# Nanobody substitutions against a YlxR family protein

The target was a YlxR family protein from Leptolyngbyales.

Target sequence: MKPNLRCCVSCRKIADKEDFWRIVRVYSTRTVQLDHGMGRSAYLCPTAACLQAAQKKNRLARALRVTVPETLYQVLWQRLAEDSASPRTPDPDATFPSSQASPPVQGLG

Starting nanobody, numbered sequentially along the chain: QVQLVESGGGLVQAGGSLRLSCAASGSDEPLILMGWYRQAPGKQRELVAAIVNDVLILYADSVKGRFTLSRDNAKNTVYLQMNSLKPEDTAVYYCNVNDYGQYWGQGTQVTVSS

Modelled complex:
């Protein structure tokens, strides 16, 4: 079995990488984005407990070795709340620069 | 296990107000993500409002400025104050907690007559 396993930065659960949100620091720009990109990555369970722990203890910033903007956490809270209700898939193309407070670009999925 | 009890639904004329309550029991720790969702006949369930701890409150665009979510941590209770109600607000309203997994209330009917 080829391990596509990853570890949550908050609870250390080991699971298939598709069970996690992926947060990426892109090598070429050193910006942080969700889901896609080439670069250093951190994985996080899509649960309120793991997201809160990551936010309170700066686990994403430590794992990615870069400042993570507060707007990224706000987007993840929004995604979590909406995922509880809707079968609609969030737009995977959203990108968030690591040092800017720009709001996410929202598409309908 | 967490149990959620909703109250405050009912029949009201357009332009009126209702206040929904959701009391949570079965948890000794403060709950992290609590929210209200609604489902109208023939529609998918949608987020209405959610609160993260006492810091971040999220609203659906359709209810911003009309609905206010608040939380009483001493009672583990969230309140949804619904003002300027419209017929399109007619739905079953559900309380949800999503800390490690989802827990749902039984739902409370809100009906807004024109």
């Amino acid at each position: 079995m080829k391990p596509n396993l990853r570890c949550c930065v908050s609870c250390r659960k080991i699971a298939d990488k598709e069970d996690f949100w992926r947060i990426v620091r892109v090598y070429s720009t050193r910006t942080v984005q969700l889901d896609h990109g080439m670069g250093r990555s951190a994985y996080l369970c899509p649960t309120a407990a793991c997201l809160q722990a990551a936010q309170k203890k700066n686990r994403l910033a430590r794992a990615l070795r870069v400042t993570v903007p507060e707007t990224l956490y706000q987007v993840l809270w929004q995604r979590l709340a909406e995922d509880s209700a809707s079968p609609r898939t969030p737009d995977p193309d959203a990108t968030f620069p690591s040092s800017q407070a720009s709001p996410p670009v929202q598409g309908l999925g | 296990q967490v149990q959620l009890v909703e109250s405050g639904g009912g029949l009201v004329q357009a332009g009126g107000s209702l206040r929904l309550s959701c009391a949570a029991s079965g948890s000794d720790e403060p709950l992290i993500l609590m929210g209200w969702y609604r489902q109208a006949p023939g529609k998918q369930r949608e987020l209405v409002a959610a609160i993260v701890n006492d810091v971040l409150i999220l609203y659906a665009d359709s209810v911003k400025g009309r609905f206010t979510l608040s939380r009483d941590n001493a009672k583990n209770t969230v309140y949804l104050q619904m003002n300027s109600l419209k017929p399109e607000d007619t739905a079953v309203y559900y309380c949800n907690v999503n800390d490690y997994g989802q827990y749902w209330g039984q739902g409370t009917q809100v009906t807004v007559s024109s």

Every structure and outcome here is a computed prediction of the interface, with no laboratory measurement behind it.

## Leu56Met

Leu56Met was predicted to leave the interaction with the target essentially unchanged, so the starting design remained the reference, the best design so far. In the binder's CDR2, leucine and methionine both lay against target Trp77. The two are similar in size and hydrophobicity, which probably let either cover the indole ring.

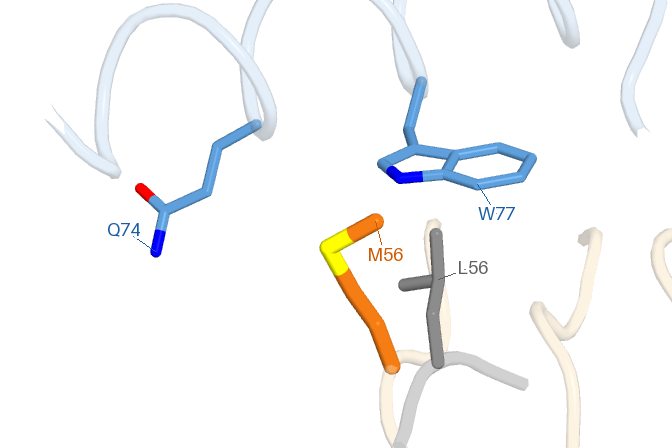
Leu56Met near target Gln74 and Trp77, with the old side chain gray, the new one orange and target residues blue. The close-ups each come from a single predicted structure, whose polar contacts are dashed; the text follows the consensus of the predictions, so the two can differ.

## Tyr100Asp

The binder bearing Tyr100Asp was predicted to engage the target about as tightly as the reference, and was not kept. The CDR3 tyrosine had rested on target Ala49, whereas aspartate only grazed Thr47 and Ala49. Binder Leu33 lost contact with target Ala48, while binder Asn98 gained a hydrogen bond to the Ala48 backbone and contacts with Ala48 and Leu80. Either these changes balanced out or the ring had contributed little.

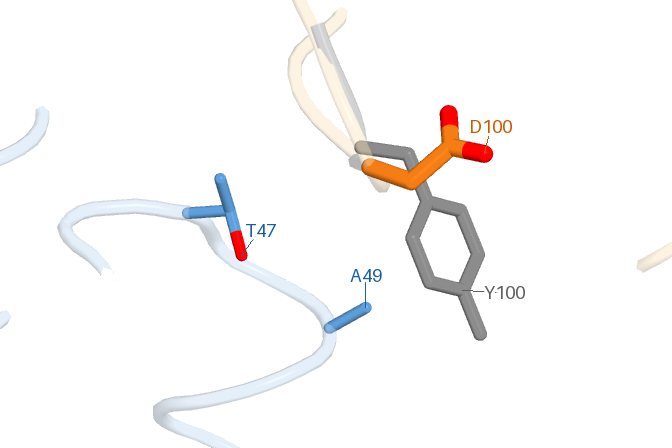
Tyr100Asp with target Thr47 and Ala49, the old binder superposed on the new pose.

## Ile32Val

Ile32Val appeared to impair predicted binding and was dropped. Ile32, in the binder's CDR1, sat against target Ala48, Ala49, Gln52 and Trp77. Valine no longer reached Ala49, though it kept the others. It is also branched and nonpolar but one carbon shorter, so it probably filled this site less completely.

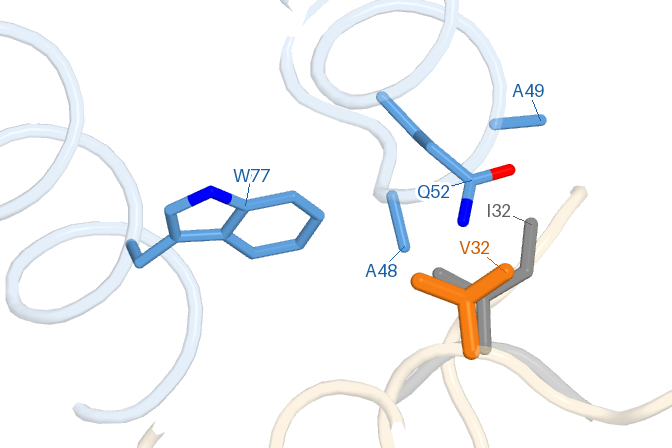
Ile32Val with target Ala48, Ala49, Gln52 and Trp77.

## Ile32Asp

Ile32Asp greatly weakened the predicted interaction and was rejected. The mutant could not be placed reliably on the target, so its contacts were unknown. The isoleucine had faced a largely nonpolar patch, including target Ala48, Ala49 and Trp77, which would probably offer a carboxylate little in return for giving up its water.

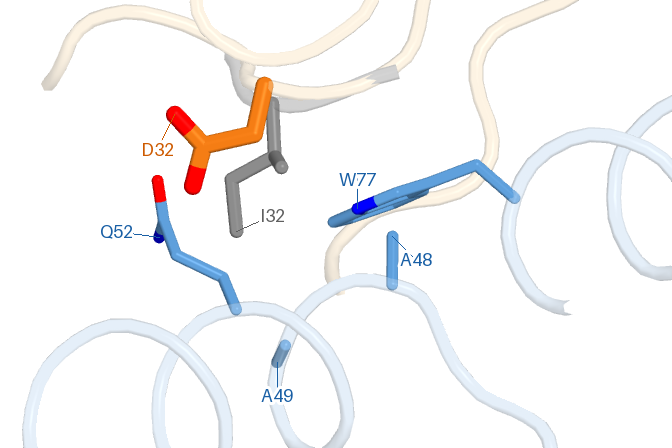
Ile32Asp overlaid on the reference pose, with target Ala48, Ala49, Gln52 and Trp77.

## Tyr100Gln

With Tyr100Gln, the modelled binder held the target about as tightly as the reference, which stayed in place. Glutamine took over the tyrosine's contact with target Ala49, and binder Leu33 again lost Ala48. Together with the aspartate mutant, this suggested that position 100 did not need an aromatic ring.

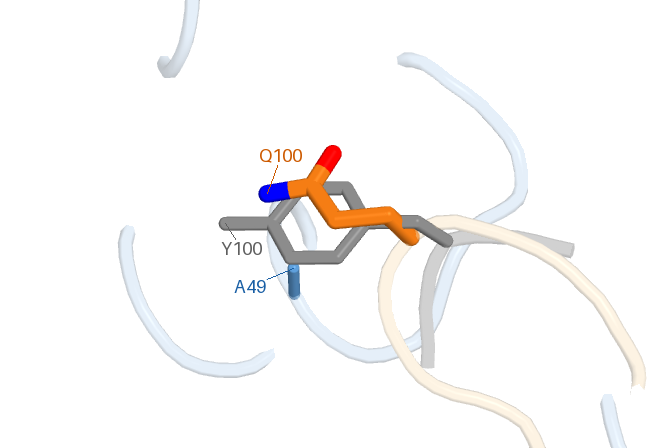
Tyr100Gln beside target Ala49.

## Asn96His

Asn96His appeared to reduce predicted binding and was discarded. At this position, at the base of the binder's CDR3, both side chains made only marginal contact with target Ser84. However, the backbone hydrogen bond between binder Asp99 and target Ala48 disappeared. The bulkier imidazole may have acted indirectly, by disturbing how the loop met the target.

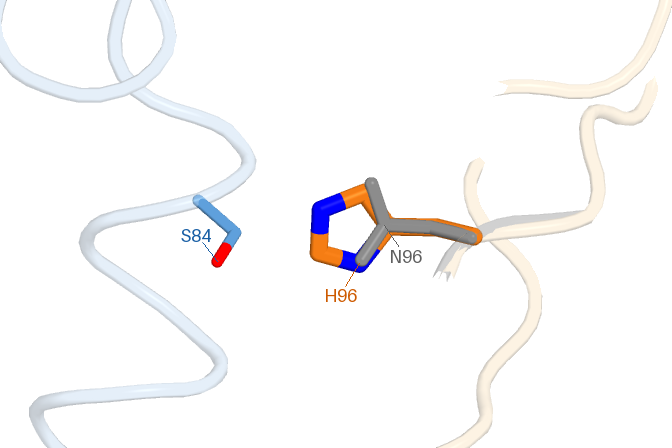
Asn96His near target Ser84, the old binder superposed on the new pose.

## Val52Met

Val52Met weakened the modelled interaction, and the reference was retained. Both valine and methionine at this CDR2 position contacted target Trp77, but the binder sat differently in the mutant. Methionine had been tolerated against the same tryptophan at position 56. Position 52 may have had less room, so that a longer side chain displaced the binder.

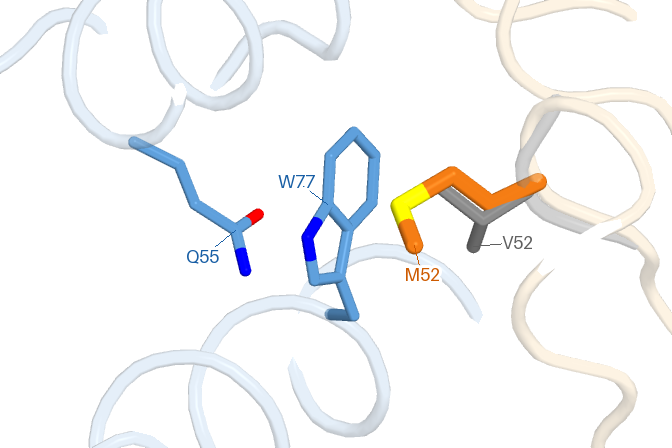
Val52Met with target Gln55 and Trp77, the old binder superposed on the new pose.

## Asp99Ser

The Asp99Ser mutant was expected to bind about as tightly as the reference and was not adopted. Serine preserved this CDR3 position's backbone hydrogen bonds to the backbone of target Ala48 and Ala49. Binder Asn98 gained packing and a hydrogen bond with Ala48, while binder Leu33 lost its contact there. Main-chain bonds need no carboxylate, which may explain the tolerance.

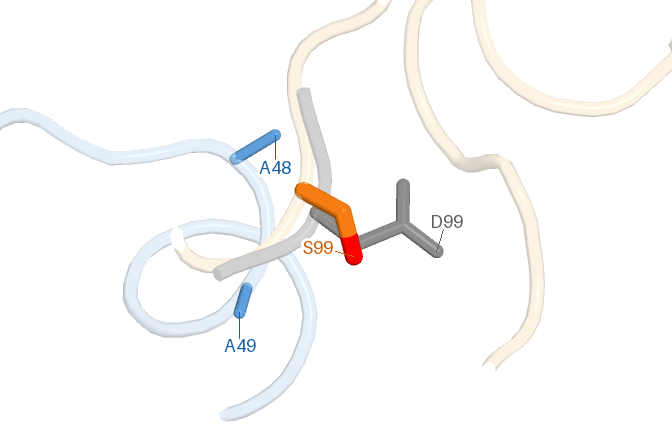
Asp99Ser with target Ala48 and Ala49.

## Ile32Tyr

Ile32Tyr appeared to impair binding in the prediction and was set aside. Tyrosine still met target Ala48, Ala49 and Gln52 but lost Trp77, and neighboring binder Leu33 lost Ala48. A large, flat ring probably could not fit between the alanines and the tryptophan as isoleucine did. Extra bulk served this site no better than trimming had.

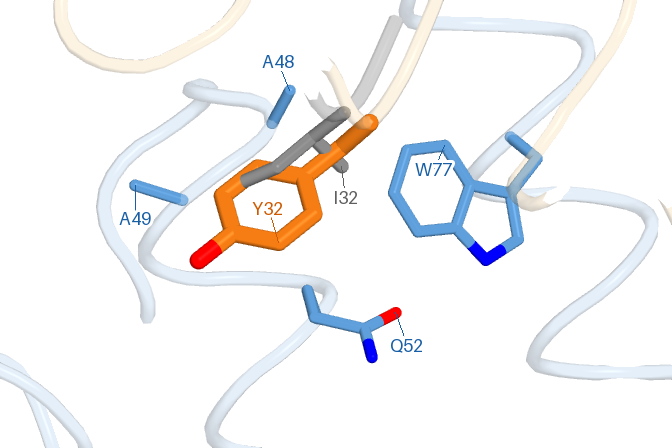
Ile32Tyr with target Ala48, Ala49, Gln52 and Trp77.

## Asn98Gln

Asn98Gln strengthened the predicted interaction, and this mutant became the reference. Both amides at this CDR3 position formed a hydrogen bond to target Ser84. Binder Leu33 meanwhile drew back from target Ala48 and Leu80, and binder Gln102 from Ser84, so the contacts did not explain the gain. Glutamine's extra methylene may have allowed a more comfortable hydrogen-bond geometry.

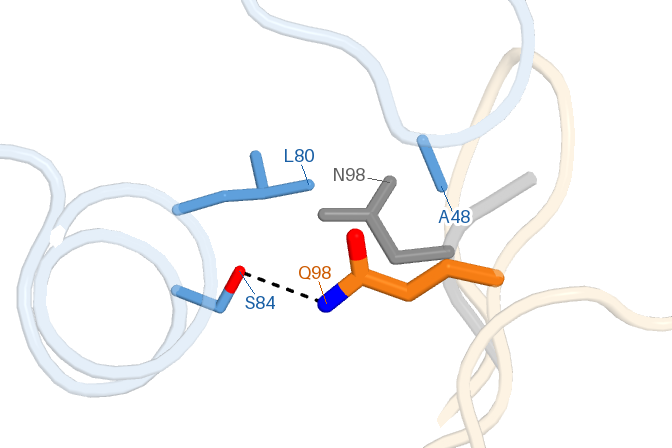
Asn98Gln with target Ala48, Leu80 and Ser84.

## Leu58Thr

The binder carrying Leu58Thr was predicted to engage the target less tightly than the Gln98 reference, and was dropped. In that reference, CDR2 Leu58 lay against target Trp77 and Gln78, whereas threonine merely brushed Gln78. The binder moved, bringing its Leu33 onto target Leu80 and Ala81 and its Leu47 onto Glu82. These gains apparently did not make up for a shorter, more polar side chain at 58.

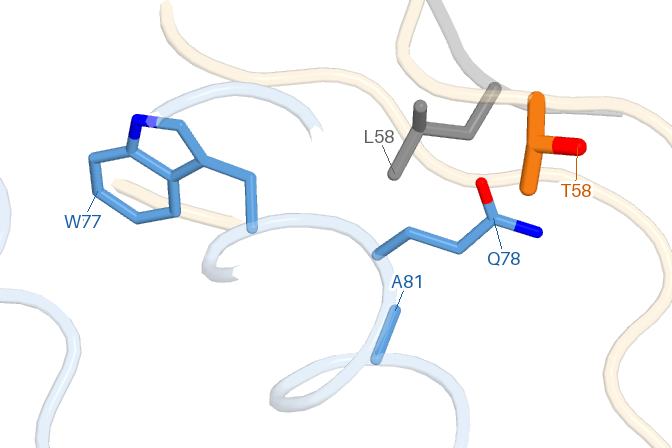
Leu58Thr with target Trp77, Gln78 and Ala81.

## Leu33Asn

Leu33Asn appeared to impair predicted binding severely and was rejected. No dependable binding arrangement emerged, although in the reference this CDR1 leucine only skimmed target Ala48, Trp77, Leu80 and Ala81. Such light contacts did not account for so large a loss. An amide may have been costly in these nonpolar surroundings, or the leucine may have supported the binder's own loops.

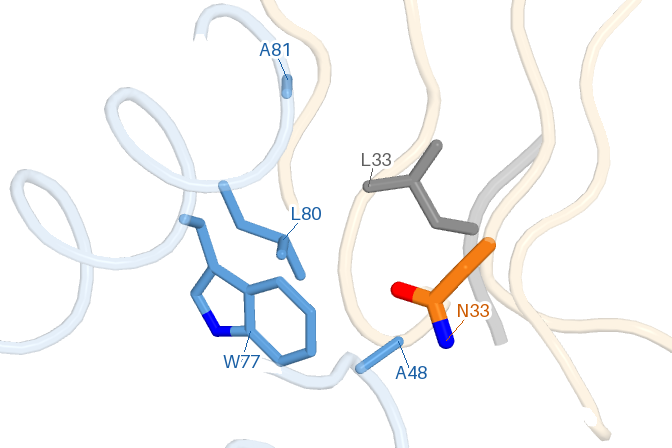
Leu33Asn overlaid on the reference pose, with target Ala48, Trp77, Leu80 and Ala81.

## Leu58Phe

Leu58Phe left the computed interaction much as it was and was not carried forward. Phenylalanine kept the leucine's contacts with target Trp77 and Gln78. Binder Leu33 gained target Leu80 and Ala81, while binder Trp104 lost Ser84. Set against the threonine mutant, this suggested that position 58 needed enough hydrophobic bulk but gained nothing from more.

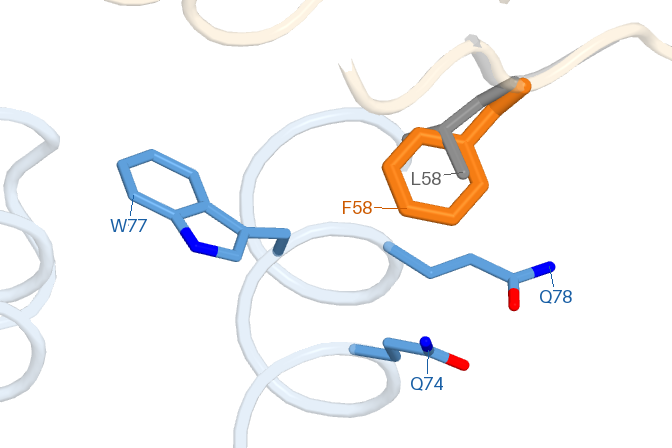
Leu58Phe with target Gln74, Trp77 and Gln78, the old binder superposed on the new pose.

## Ile32Tyr revisited

Made this time in the Gln98 reference, Ile32Tyr gave a binder predicted to hold the target far less tightly, and it was discarded. Tyrosine again kept target Ala48, Ala49 and Gln52 while losing Trp77. The binder also changed position, with its Leu33 meeting target Ala81 and its Gln102 forming a hydrogen bond to Ser84. Losing the tryptophan in both backgrounds pointed to a poor fit of the ring itself.

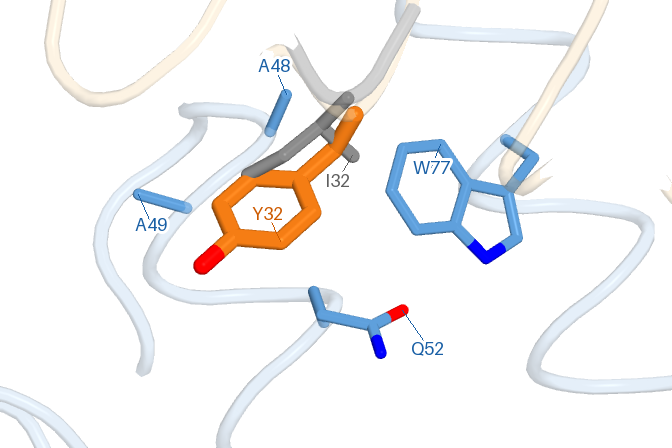
Ile32Tyr in the Gln98 binder, with target Ala48, Ala49, Gln52 and Trp77.

## Ile32Gln

Ile32Gln appeared to reduce predicted binding sharply and was not kept. As with aspartate, the model found no trustworthy placement for the binder. Glutamine is neutral, so charge alone could not explain both results. More likely, the patch formed by target Ala48, Ala49, Gln52 and Trp77 needed a nonpolar side chain of the right size and shape.

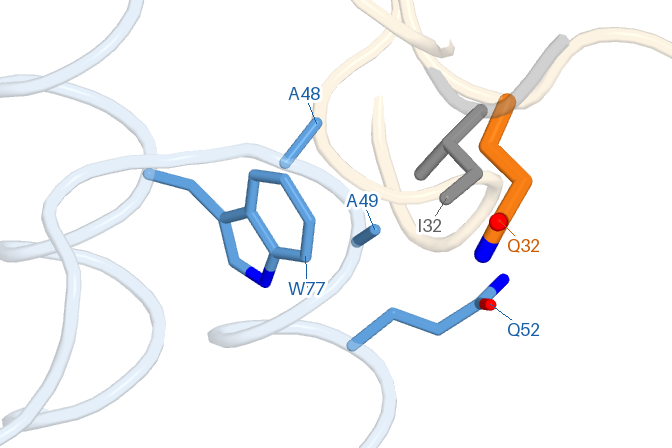
Ile32Gln overlaid on the reference pose, with target Ala48, Ala49, Gln52 and Trp77.

## Asp99Asn

Asp99Asn strengthened the modelled interaction and was carried forward, making Asn98Gln+Asp99Asn the reference. The backbone hydrogen bonds to target Ala48 and Ala49 persisted while the binder settled into a different position. The contacts gave no clear reason for the gain. Removing the charge while keeping aspartate's shape may have helped, but neutrality alone seemed insufficient, since serine had made no difference in the starting design.

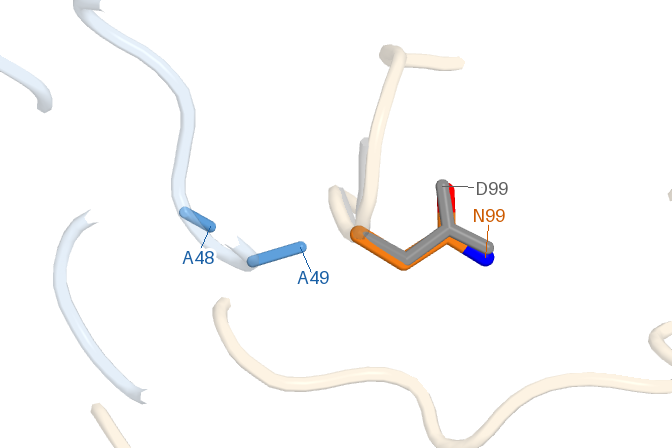
Asp99Asn with target Ala48 and Ala49, the old binder superposed on the new pose.

## Gly101Arg

The binder bearing Gly101Arg was expected to engage the target about as tightly as the new reference, and was not adopted. The CDR3 glycine had no persistent target contact. Arginine made only a glancing one, with the target's own Ala101 near its C-terminus, and the binder's placement changed. The long, charged side chain probably stayed mostly in solvent.

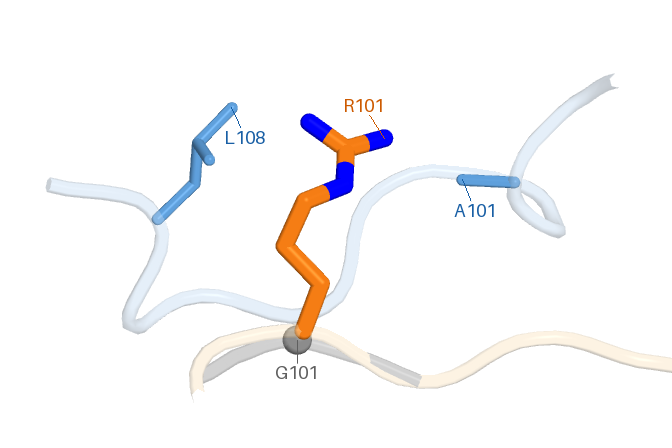
Binder Gly101Arg with target Ala101 and Leu108, the old binder superposed on the new pose.

## Leu58Ile

Leu58Ile appeared to have little effect on predicted binding, so leucine stayed. In the current reference it contacted target Gln78, while isoleucine reached Trp77 as well. The binder moved, and its Asn53 lost packing against target Gln52, perhaps offsetting the gain. Isoleucine is β-branched like threonine, so the earlier loss with threonine more likely reflected size or polarity than branching.

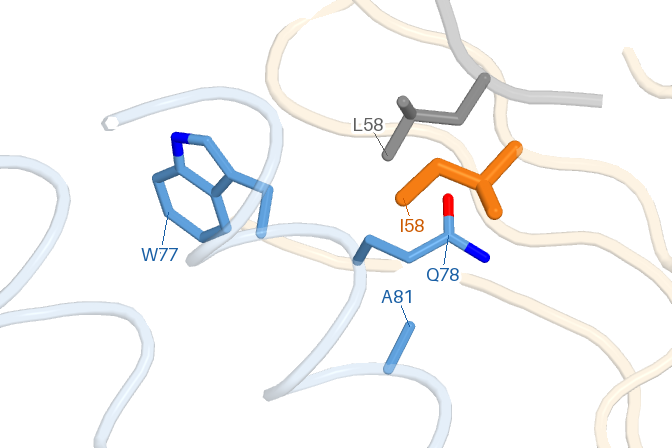
Leu58Ile with target Trp77, Gln78 and Ala81.

## Tyr100Phe

Tyr100Phe made no appreciable difference to the predicted interaction, and the reference stood. Phenylalanine rested on target Ala49 just as tyrosine had. The hydroxyl therefore seemed dispensable, in keeping with this binder position's tolerance of aspartate and glutamine.

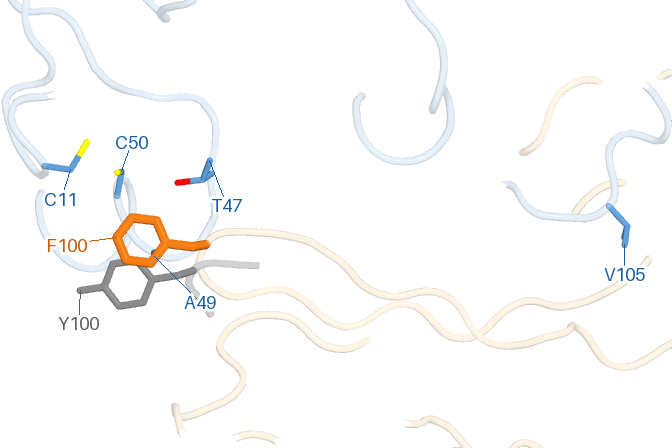
Tyr100Phe with target Cys11, Thr47, Ala49, Cys50 and Val105.

## The final design

The best design was Asn98Gln+Asp99Asn. It was predicted to bind far better than the starting nanobody, and its interface was modelled with confidence.

Final sequence: QVQLVESGGGLVQAGGSLRLSCAASGSDEPLILMGWYRQAPGKQRELVAAIVNDVLILYADSVKGRFTLSRDNAKNTVYLQMNSLKPEDTAVYYCNVQNYGQYWGQGTQVTVSS

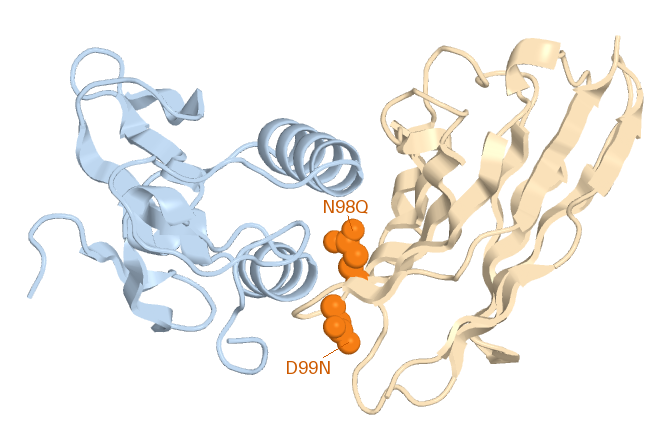
The whole final complex, with the target pale blue, the binder pale orange and the substituted side chains as orange spheres.

## What the predictions favor on this target

The modelled site was largely helical, spanning target Ala48, Ala49 and Gln52 and the stretch from Trp77 to Ala85. The predictions favored well-fitted hydrophobic side chains around Trp77. Binder position 32 was the most demanding of those explored: isoleucine bridged the alanines and the tryptophan, and smaller, aromatic, polar and charged replacements all fared worse. Valine was preferred to methionine at 52, and leucine was strongly preferred to asparagine at 33 despite its modest contacts. Position 56 accepted leucine or methionine. Position 58, against target Gln78, accepted leucine, isoleucine or phenylalanine, but threonine was disfavored.

In the binder's CDR3, the predictions favored neutral amides: Gln98 to hydrogen-bond with target Ser84, and Asn99 where the backbone met Ala48 and Ala49. Asparagine was also preferred to histidine at 96. Positions 100 and 101 tolerated every substitution tried but offered no gain.

Other binder residues contributed in the final model but were never varied. Asn53 formed a hydrogen bond to target Gln52, framework Tyr37 formed one to the Ala81 backbone, and Leu47 and Trp104 lay against Ala81 and Ser84, respectively.

Overall, the predictions favored keeping the hydrophobic contacts and making small adjustments to CDR3. They argued against polar side chains at binder positions 32, 33 and 58, and against added bulk at 32, 52 and 96.